Target, the DUF1659 domain-containing protein from Bacillaceae: MANLEHKHAVLKLYFEGEVTEDGKMRTKSKSYRNLRANVTADQLETVAVSLSSFSDSVYIGAEKIETMQVI

Starting antibody Fv, with heavy (H:) and light (L:) chains each numbered sequentially: VH: QVQLQQSGAEVKKPGESLKISCEASGYSFTSGFLGWVRQMPGKGLEWMGIILPENGYTRYSPPFQGQVTITADRSITTAYLEWSSLKASDTAMYYCAREPTYRGGTYEAPWGQGTLVTVSS VL: DIQMTQSPDSLAVSLGERATINCESSQTVLISDFNLNFLAWYQQKPGQPPKLLISWADKRASGVPDRFSGSGSGTSFTLTISSLQAEDVAVYYCQQYLSTPRTFGQGTRLEIK

Predicted starting complex, target first:
Amino acid sequence: MANLEHKHAVLKLYFEGEVTEDGKMRTKSKSYRNLRANVTADQLETVAVSLSSFSDSVYIGAEKIETMQVI
Amino acid sequence: QVQLQQSGAEVKKPGESLKISCEASGYSFTSGFLGWVRQMPGKGLEWMGIILPENGYTRYSPPFQGQVTITADRSITTAYLEWSSLKASDTAMYYCAREPTYRGGTYEAPWGQGTLVTVSS
Amino acid sequence: DIQMTQSPDSLAVSLGERATINCESSQTVLISDFNLNFLAWYQQKPGQPPKLLISWADKRASGVPDRFSGSGSGTSFTLTISSLQAEDVAVYYCQQYLSTPRTFGQGTRLEIK
């Protein structure tokens, strides 16, 4: 019987960056590795917002990037 | 220096609507959650809900879900708490507060001065 | 929901003595990945809004005297006032701000013995 097992996850925060010559907004990011499988979405939102408040840049949002092992 | 200034005391009758305000001054209205807290006379603190002013996203404590609406207007750095139909049991002090953050080398969580709402028939 | 229980409900302590207030959460408020406890302590004097004393369990807020300290992790936390002053008469609340809904403890009334 095949299964998916948590391998690792990354929390990635996105911020507004500099405006380019053609007027487009760049984005920039900061990644936090080794995120456990059992942090709920509600808790992760709180963590992301808390961590983002330490930056002078405007926070856009966050992603969880999860890698699963097929076993 | 972040300050939260709330609108003044209100005396209302059951069934009336009400919208109270919380204006942020200082550098960061859009950095982190802003919450509303109820304190009934002689009682402790009850968390009502939060808003993330950057995108308007809200979360409510279950007893307040559907009973109040939390909004924000970024152009005037102001958050709001609104009832469509007040009840006598809504008589309380209402505070706005920022959740704890680390900003400018210090830990802070400013609170507004409170808005007393009295609802009597 | 994470329940926050404070003990004691009230206490009386002599000026200059140590006061200790405990707070227990029904679930962990620690996110070990970041070594962060989402636990705050507030002081509320009569007729005033609450004021932040401690955030992240042990970080003193701006302007808070050194006699206030926080400790603990996970589900068990302590606020300590090392040498009680007359102006410390207040109600003290703990709060978790990790999970929705955020929740406060019931409060602890501190008085001069």
């Amino acid at each position: 019987m095949a299964n998916l097992e948590h391998k690792h996850a990354v929390l990635k925060l996105y911020f507004e960056g500099e405006v380019t010559e053609d007027g487009k907004m760049r984005t920039k990011s900061k990644s936090y590795r080794n995120l456990r499988a059992n942090v709920t979405a509600d808790q992760l939102e709180t963590v992301a917002v808390s961590l983002s408040s330490f930056s002078d840049s405007v926070y856009i949002g966050a992603e969880k990037i999860e890698t699963m092992q097929v076993i | 220096q972040v300050q939260l200034q709330q609108s003044g005391a209100e005396v209302k009758k059951p069934g009336e609507s009400l919208k109270i305000s919380c204006e942020a001054s200082g550098y960061s209205f859009t950095s982190g959650f802003l919450g509303w807290v109820r304190q009934m006379p002689g009682k402790g603190l009850e968390w009502m809900g939060i808003i993330l002013p950057e995108n308007g996203y809200t979360r409510y404590s279950p007893p307040f879900q559907g009973q109040v609406t939390i909004t924000a207007d970024r152009s005037i750095t102001t958050a709001y708490l609104e009832w469509s139909s007040l009840k006598a049991s809504d008589t309380a002090m209402y505070y706005c507060a920022r959740e704890p953050t680390y900003r400018g080398g210090t830990y802070e969580a400013p609170w507004g001065q409170g808005t007393l709402v009295t609802v009597s028939s | 929901d994470i329940q926050m229980t404070q003990s004691p409900d009230s206490l009386a302590v002599s000026l200059g003595e140590r006061a200790t207030i405990n707070c227990e959460s029904s679930q962990t408020v620690l996110i070990s990945d970041f070594n962060l406890n989402f636990l705050a302590w507030y002081q509320q004097k009569p007729g005033q809004p609450p004021k932040l004393l401690i955030s992240w369990a042990d970080k003193r807020a701006s302007g808070v005297p050194d006699r206030f300290s926080g400790s603990g992790s996970g589900t068990s936390f302590t606020l300590t006032i090392s040498s009680l002053q007359a102006e410390d008469v207040a109600v003290y609340y703990c709060q978790q701000y990790l999970s929705t809904p955020r929740t406060f403890g019931q409060g602890t009334r501190l008085e001069i013995k």

All structures and binding outcomes here are computer predictions, not measurements.

## Round 1: L:Asp33

In CDR-L1, L:Asp33 touches target Leu35 and hydrogen-bonds to the backbone of target Arg36. What follows from mutating L:aspartate 33 to glutamate?

Result: Predicted affinity is essentially unchanged, so the starting design remains the running best. The longer side chain keeps those contacts and adds a salt bridge to Arg36, with no evident benefit.

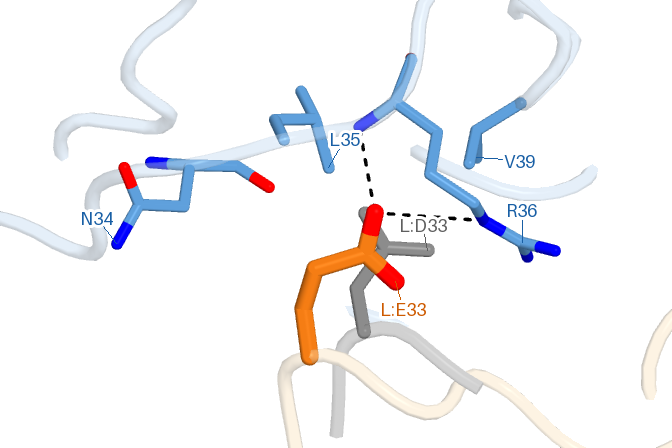
L:aspartate 33 to glutamate near target Leu35 and Arg36, with the old side chain gray, the new one orange and target residues blue. The close-ups each come from a single predicted structure, whose polar contacts are dashed; the text follows the consensus of the predictions, so the two can differ.

## Round 2: L:Ile31

L:Ile31, also in CDR-L1, rests against target Gln43 and Val47. How does L:isoleucine 31 to asparagine fare?

Result: The modelled interface deteriorates, and the mutation is dropped. No reliable binding pose emerges, so new contacts cannot be described. A polar amide may be a poor substitute for hydrocarbon beside a valine.

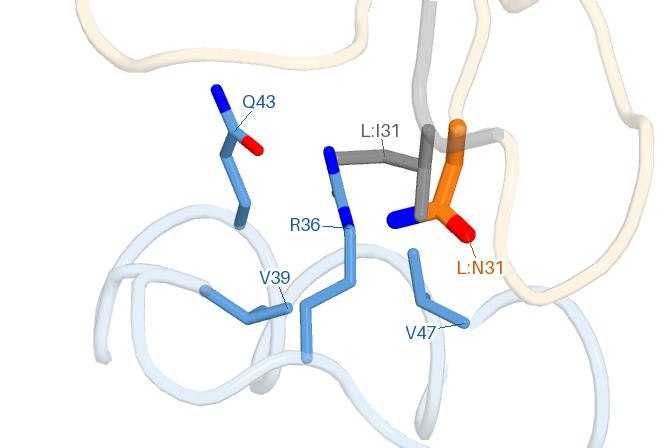
L:isoleucine 31 to asparagine, with target Gln43 and Val47.

## Round 3: L:Asp33

L:Asp33 lies along the target loop containing Leu35 and Arg36. What does L:aspartate 33 to isoleucine do?

Result: Expected affinity holds steady, and aspartate stays. Isoleucine loses the hydrogen bond and lies along target Tyr32 through Leu35. Meanwhile, L:Phe34 loses target Leu35 and L:Trp56 gains target Ser50. These changes may roughly cancel.

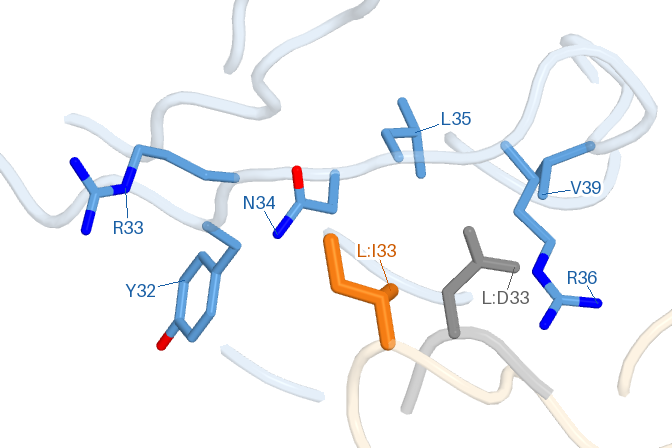
L:aspartate 33 to isoleucine beside target Tyr32 through Arg36.

## Round 4: H:Arg59

From CDR-H2, H:Arg59 forms salt bridges with Asp42 and Glu45 on a target helix. What is the effect of H:arginine 59 to leucine?

Result: The modelled interface is about as good as before, and the running best stands. Leucine only grazes Asp42, and L:Ile31 loses touch with target Val47. The salt bridges seem dispensable, perhaps because pairing charges barely repays the cost of removing their water.

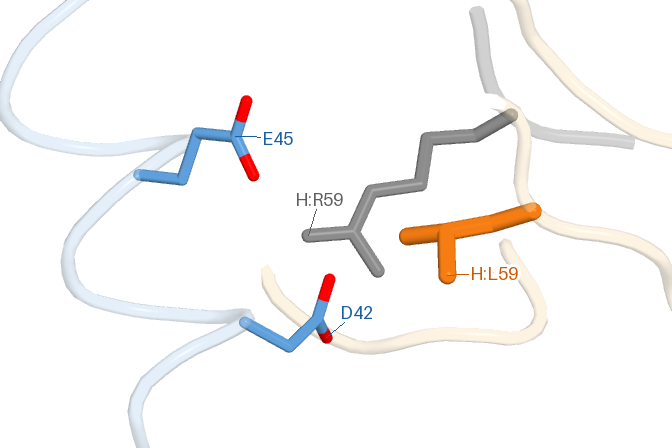
H:arginine 59 to leucine, with target Asp42 and Glu45.

## Round 5: H:Gly56

H:Gly56 in CDR-H2 has no consistent contact with the target. Does H:glycine 56 to serine matter?

Result: No real change in affinity is predicted, and glycine is retained. Serine does not engage the target either, although L:Trp56 again picks up target Ser50.

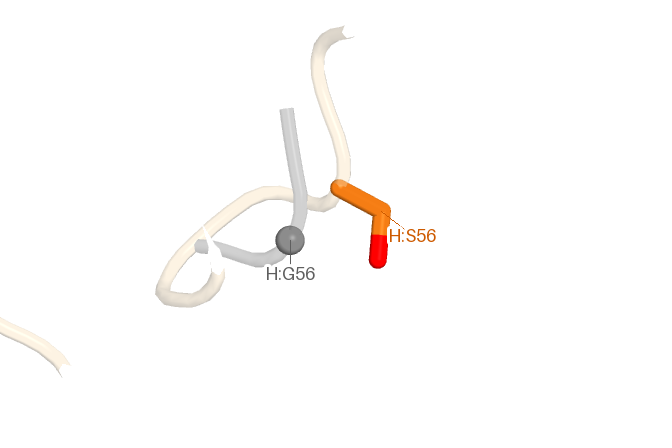
H:glycine 56 to serine, with no target residue near enough to draw.

## Round 6: H:Tyr57

The ring of H:Tyr57, in CDR-H2, leans on target Glu45. What happens with H:tyrosine 57 to glycine?

Result: The mutation is expected to enhance affinity and joins the running best. Glycine makes no lasting target contact. L:Trp56 gains target Ser50, but it did so in rounds 3 and 5 without benefit, so the contacts do not explain the improvement. Removing the ring may relieve crowding or let the loop relax.

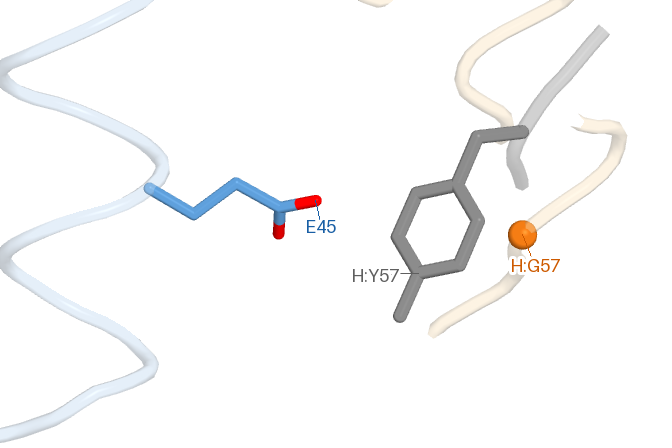
H:tyrosine 57 to glycine beside target Glu45.

## Round 7: L:Trp56

In the running best, L:Trp56 of CDR-L2 lies against target Ser50 and Phe54. How does L:tryptophan 56 to tyrosine compare?

Result: The modelled interface improves, and tyrosine is carried forward. It gives up Phe54 but stays against Ser50 and now hydrogen-bonds to it. A smaller ring with a hydroxyl probably suits this small polar residue better.

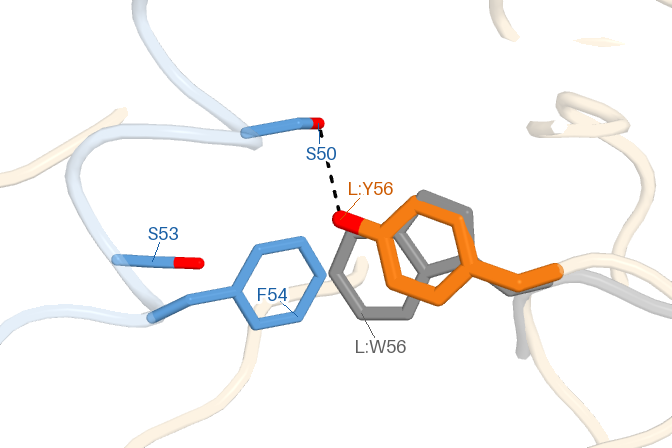
L:tryptophan 56 to tyrosine, with target Ser50, Ser53 and Phe54.

## Round 8: H:Glu54, H:Asn55 and L:Phe38

In CDR-H2, H:Glu54 brushes target Tyr59 and H:Asn55 makes no regular contact. L:Phe38 of CDR-L1 covers target Thr46, Val47 and Ser50. What comes of combining H:glutamate 54 to isoleucine, H:asparagine 55 to aspartate and L:phenylalanine 38 to asparagine?

Result: The combination is expected to reduce affinity and is discarded. H:Ile54 reaches target Ile60, H:Asp55 brings a negative charge near target Glu45, and L:Asn38 only skims Thr46 and Ser50. Repulsion and lost aromatic packing are both plausible causes, but cannot be separated here.

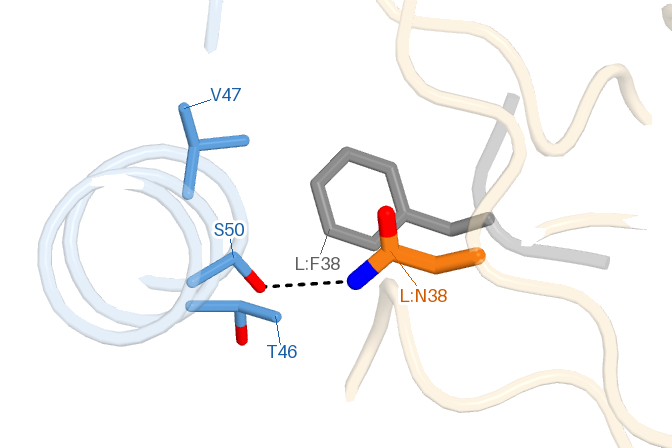
L:phenylalanine 38 to asparagine, with target Thr46, Val47 and Ser50.

## Round 9: H:Tyr102, L:Tyr56 and L:Lys59

H:Tyr102 of CDR-H3 touches target Phe54 and makes a backbone hydrogen bond to target Ser53. In CDR-L2, L:Tyr56 bonds to target Ser50, while L:Lys59 has no stable contact. How do H:tyrosine 102 to arginine, L:tyrosine 56 to tryptophan and L:lysine 59 to isoleucine fare together?

Result: The modelled interface deteriorates, so none is kept. H:Arg102 preserves the tyrosine's contacts, L:Ile59 stays clear of the target, and L:Trp56 regains Phe54 but loses the Ser50 hydrogen bond. Undoing round 7 probably contributes, though the other mutations may too.

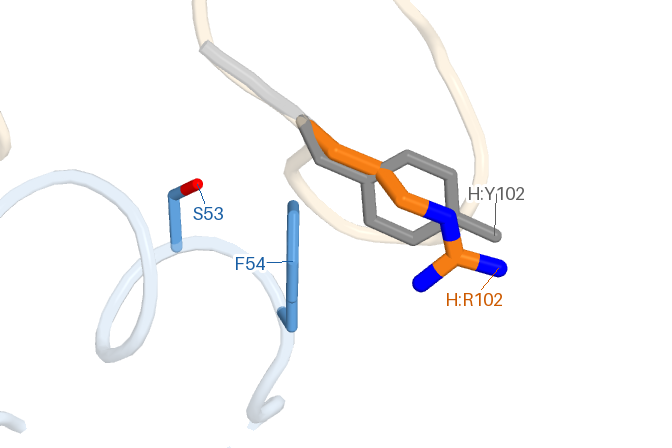
H:tyrosine 102 to arginine beside target Ser53 and Phe54.

## Round 10: L:Phe34

L:Phe34 of CDR-L1 sits in a hydrophobic patch formed by target Leu11, Tyr32, Leu35, Val47 and Leu51. What does L:phenylalanine 34 to tyrosine change?

Result: Predicted affinity stays level, and phenylalanine remains. Tyrosine hydrogen-bonds to the Tyr32 backbone and keeps the patch except for Leu11, while L:Leu36 settles against Leu51. The new bond may just offset the cost of burying a hydroxyl.

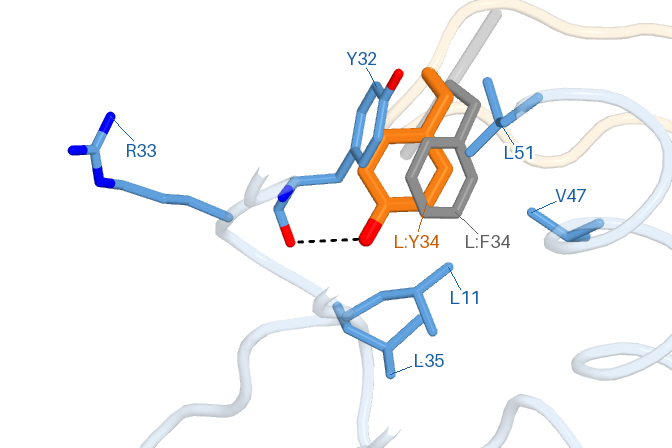
L:phenylalanine 34 to tyrosine among target Leu11, Tyr32, Leu35, Val47 and Leu51.

## Round 11: L:Ser32

L:Ser32 in CDR-L1 makes only glancing contact with target Arg36. What follows from L:serine 32 to tryptophan?

Result: The modelled interface neither gains nor loses appreciably, and serine stays. Tryptophan lies against Arg36, but contact with a flexible loop side chain may be worth little.

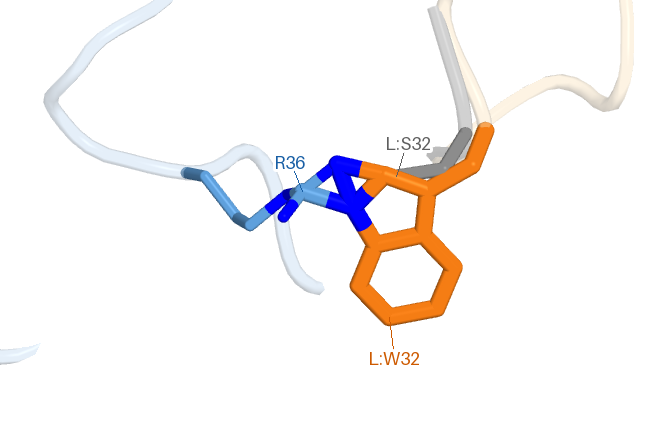
L:serine 32 to tryptophan beside target Arg36.

## Round 12: H:Ser28, H:Phe33 and H:Glu54

In CDR-H1, H:Ser28 has no persistent contact and H:Phe33 rests on target Glu45 and Val49. H:Glu54 grazes target Tyr59. What is the joint effect of H:serine 28 to asparagine, H:phenylalanine 33 to tyrosine and H:glutamate 54 to glycine?

Result: Together they are expected to enhance affinity, and all enter the running best. H:Tyr33 keeps the ring's contacts, adds target Thr46 and hydrogen-bonds to Glu45, which H:Leu52 now touches too. H:Asn28 brushes target Val58, and H:Gly54 makes no steady contact. Pairing a hydroxyl with a carboxylate is an attractive explanation, but no mutation is isolated.

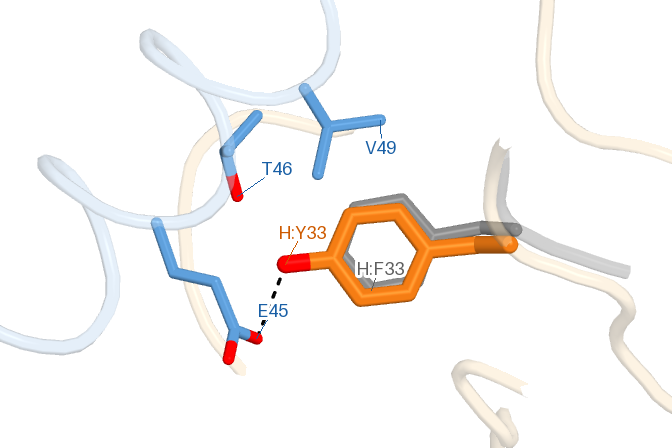
H:phenylalanine 33 to tyrosine, with target Glu45, Thr46 and Val49.

## Round 13: L:Leu36

L:Leu36 of CDR-L1 only just reaches target Leu51. Does L:leucine 36 to isoleucine make a difference?

Result: Expected affinity is about the same, so leucine is retained. Isoleucine touches Leu51 just as lightly, which suggests a peripheral position. Elsewhere, L:Ile31 gains target Gln43 and H:Tyr33 loses target Thr46.

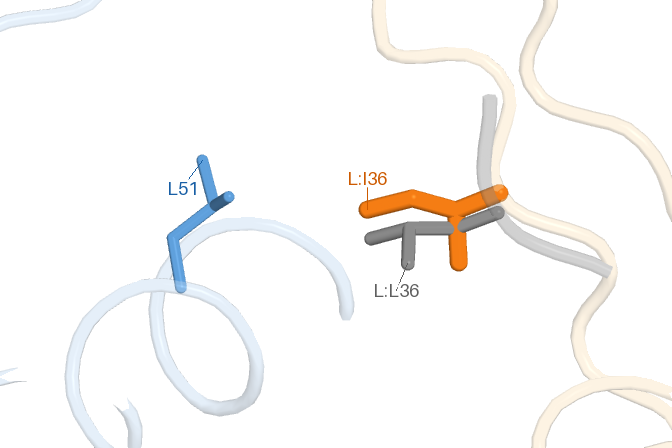
L:leucine 36 to isoleucine near target Leu51.

## Round 14: L:Arg102

From CDR-L3, L:Arg102 hydrogen-bonds to target Thr46. How does L:arginine 102 to tryptophan turn out?

Result: A reduction in affinity is predicted, and arginine stays. Tryptophan loses the bond and scarcely reaches Thr46, although L:Thr100 gains packing against target Asp42. A rigid ring probably cannot place a donor where the long, flexible arginine does.

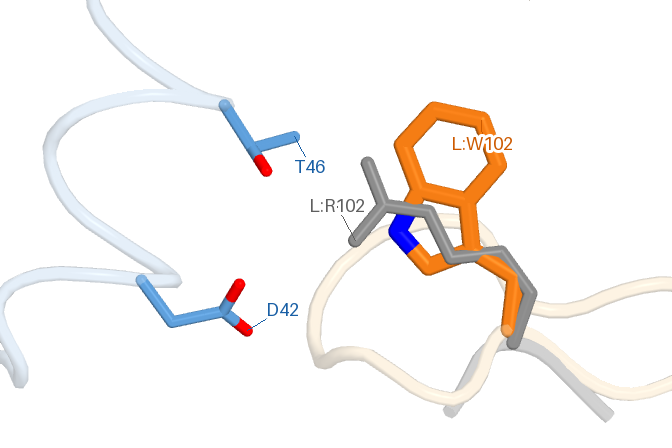
L:arginine 102 to tryptophan, with target Asp42 and Thr46.

## Round 15: H:Tyr33

H:Tyr33 spans target Glu45, Thr46 and Val49 and hydrogen-bonds to Glu45. What happens with H:tyrosine 33 to leucine?

Result: The modelled interface deteriorates, and tyrosine keeps its place. Leucine holds only Val49, and a new salt bridge between L:Arg102 and target Asp42 does not compensate. Tyrosine evidently matters here, though its ring and hydroxyl are removed together, so either could be responsible.

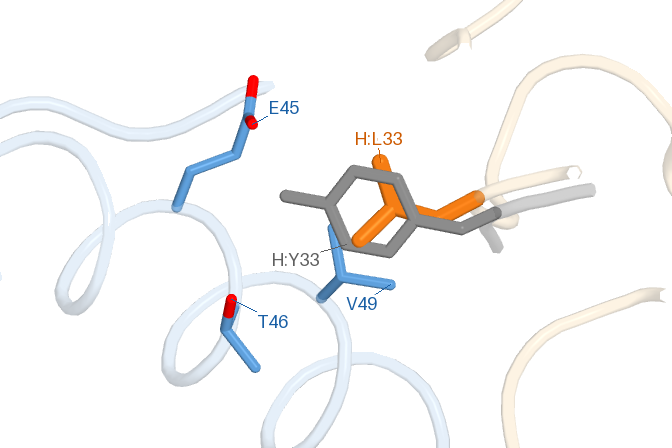
H:tyrosine 33 to leucine, with target Glu45, Thr46 and Val49.

## Round 16: H:Asn28, H:Tyr102 and L:Phe34

H:Asn28 skims target Val58. H:Tyr102 lies against target Ser53 and Phe54, with a backbone hydrogen bond to Ser53, and L:Phe34 contacts target Tyr32, Leu35, Val47 and Leu51. What comes of H:asparagine 28 to valine, H:tyrosine 102 to aspartate and L:phenylalanine 34 to leucine together?

Result: The set is expected to reduce affinity sharply and is rejected. H:Val28 loses its contact, H:Asp102 keeps only Phe54, and L:Leu34 keeps only Tyr32. Other contacts shift, including the loss of H:Tyr107 from Phe54. Underfilling the hydrophobic patch and putting a charge beside Phe54 could both be costly, in unknown proportions.

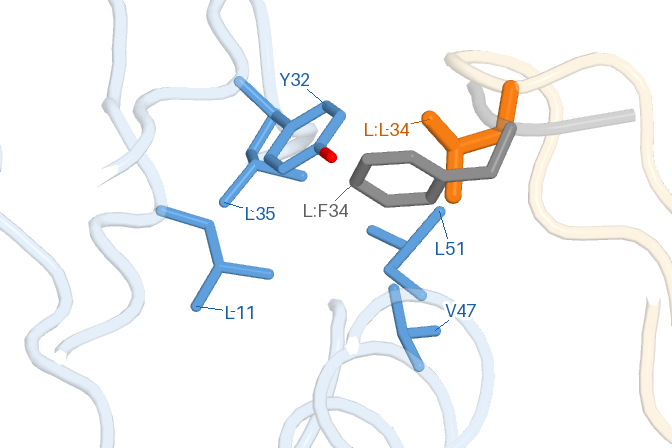
L:phenylalanine 34 to leucine, with target Tyr32, Leu35, Val47 and Leu51.

## Round 17: H:Arg59, L:Asp33 and L:Phe38

H:Arg59 pairs with target Asp42 and Glu45, L:Asp33 now holds both the backbone and the charge of target Arg36, and L:Phe38 covers target Thr46, Val47 and Ser50. How do H:arginine 59 to histidine, L:aspartate 33 to tryptophan and L:phenylalanine 38 to asparagine fare together?

Result: The modelled interface deteriorates markedly, leaving the running best unchanged. The salt bridges vanish. H:His59 hydrogen-bonds to Glu45, while L:Trp33 bonds to the target Asn34 backbone and touches target Arg36 and Val39. L:Asn38 trades its packing for a hydrogen bond to Ser50. Since the other positions tolerated different substitutions earlier and L:Asn38 also appeared in round 8, losing that ring is the leading suspect, though unproven.

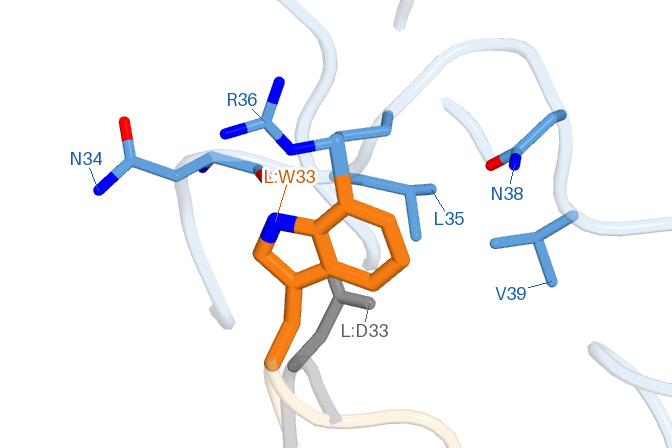
L:aspartate 33 to tryptophan, with target Asn34, Arg36 and Val39.

## Round 18: H:Tyr102

H:Tyr102 meets target Ser53 and Phe54, bonding to Ser53 through the backbone. What does H:tyrosine 102 to phenylalanine do?

Result: Predicted affinity hardly moves, and tyrosine stays. Phenylalanine reproduces the contacts, so the hydroxyl appears unnecessary.

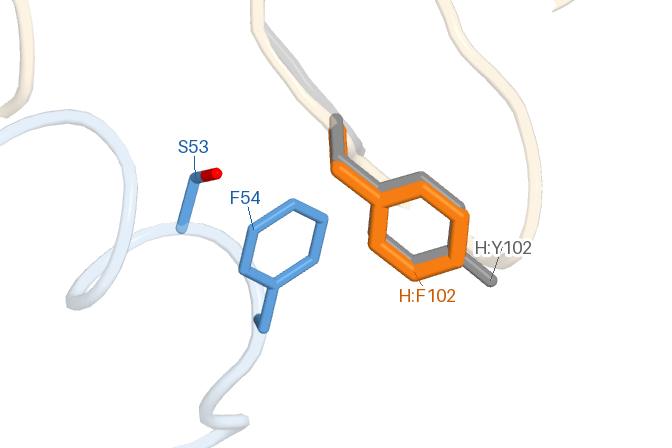
H:tyrosine 102 to phenylalanine beside target Ser53 and Phe54.

## What the predictions favor

The best design overall is that of round 12, carrying H:Asn28, H:Tyr33, H:Gly54, H:Gly57 and L:Tyr56. Its predicted binding is far better than the start's, with moderate confidence in the modelled interface.

Final sequence: VH: QVQLQQSGAEVKKPGESLKISCEASGYNFTSGYLGWVRQMPGKGLEWMGIILPGNGGTRYSPPFQGQVTITADRSITTAYLEWSSLKASDTAMYYCAREPTYRGGTYEAPWGQGTLVTVSS VL: DIQMTQSPDSLAVSLGERATINCESSQTVLISDFNLNFLAWYQQKPGQPPKLLISYADKRASGVPDRFSGSGSGTSFTLTISSLQAEDVAVYYCQQYLSTPRTFGQGTRLEIK

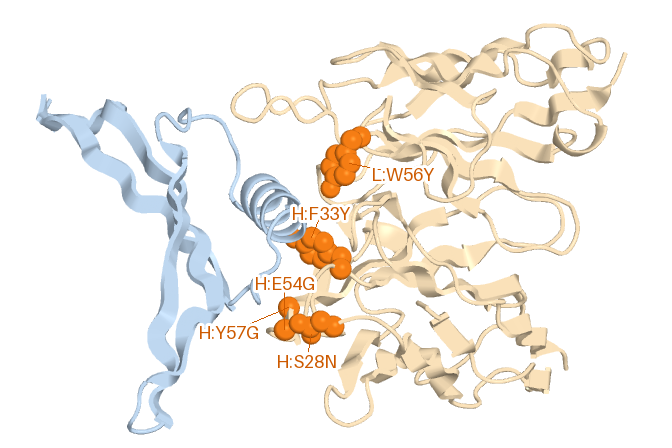
The final complex, with the target pale blue, the binder pale orange and side chains that differ from the start as orange spheres.

The interface centers on the target's helical stretch from Asp42 to Phe54. The predictions favor tyrosines that combine packing with a hydrogen bond: H:Tyr33 at target Glu45 and L:Tyr56 at target Ser50. They also favor arginine at L:102 for target Thr46, and glycine over tyrosine at H:57. CDR-L3 residues L:Leu98, L:Ser99 and L:Thr100 add hydrogen bonds along the helix but were never varied.

Nonpolar surfaces appear to want hydrophobic partners: L:Ile31 by target Val47, phenylalanine or tyrosine at L:34 in the patch around target Leu35 and Leu51, L:Phe38 across the helix, and either ring at H:102 against target Phe54. Extra contacts with target Arg36 bring no predicted gain, and the H:Arg59 salt bridges seem optional.

The predictions argue against asparagine at L:31, leucine at H:33 and tryptophan at L:102. On the weaker evidence of combined mutations, they also discourage shrinking the rings at L:34 or L:38, putting a charge at H:102, or bringing an acidic side chain near target Glu45.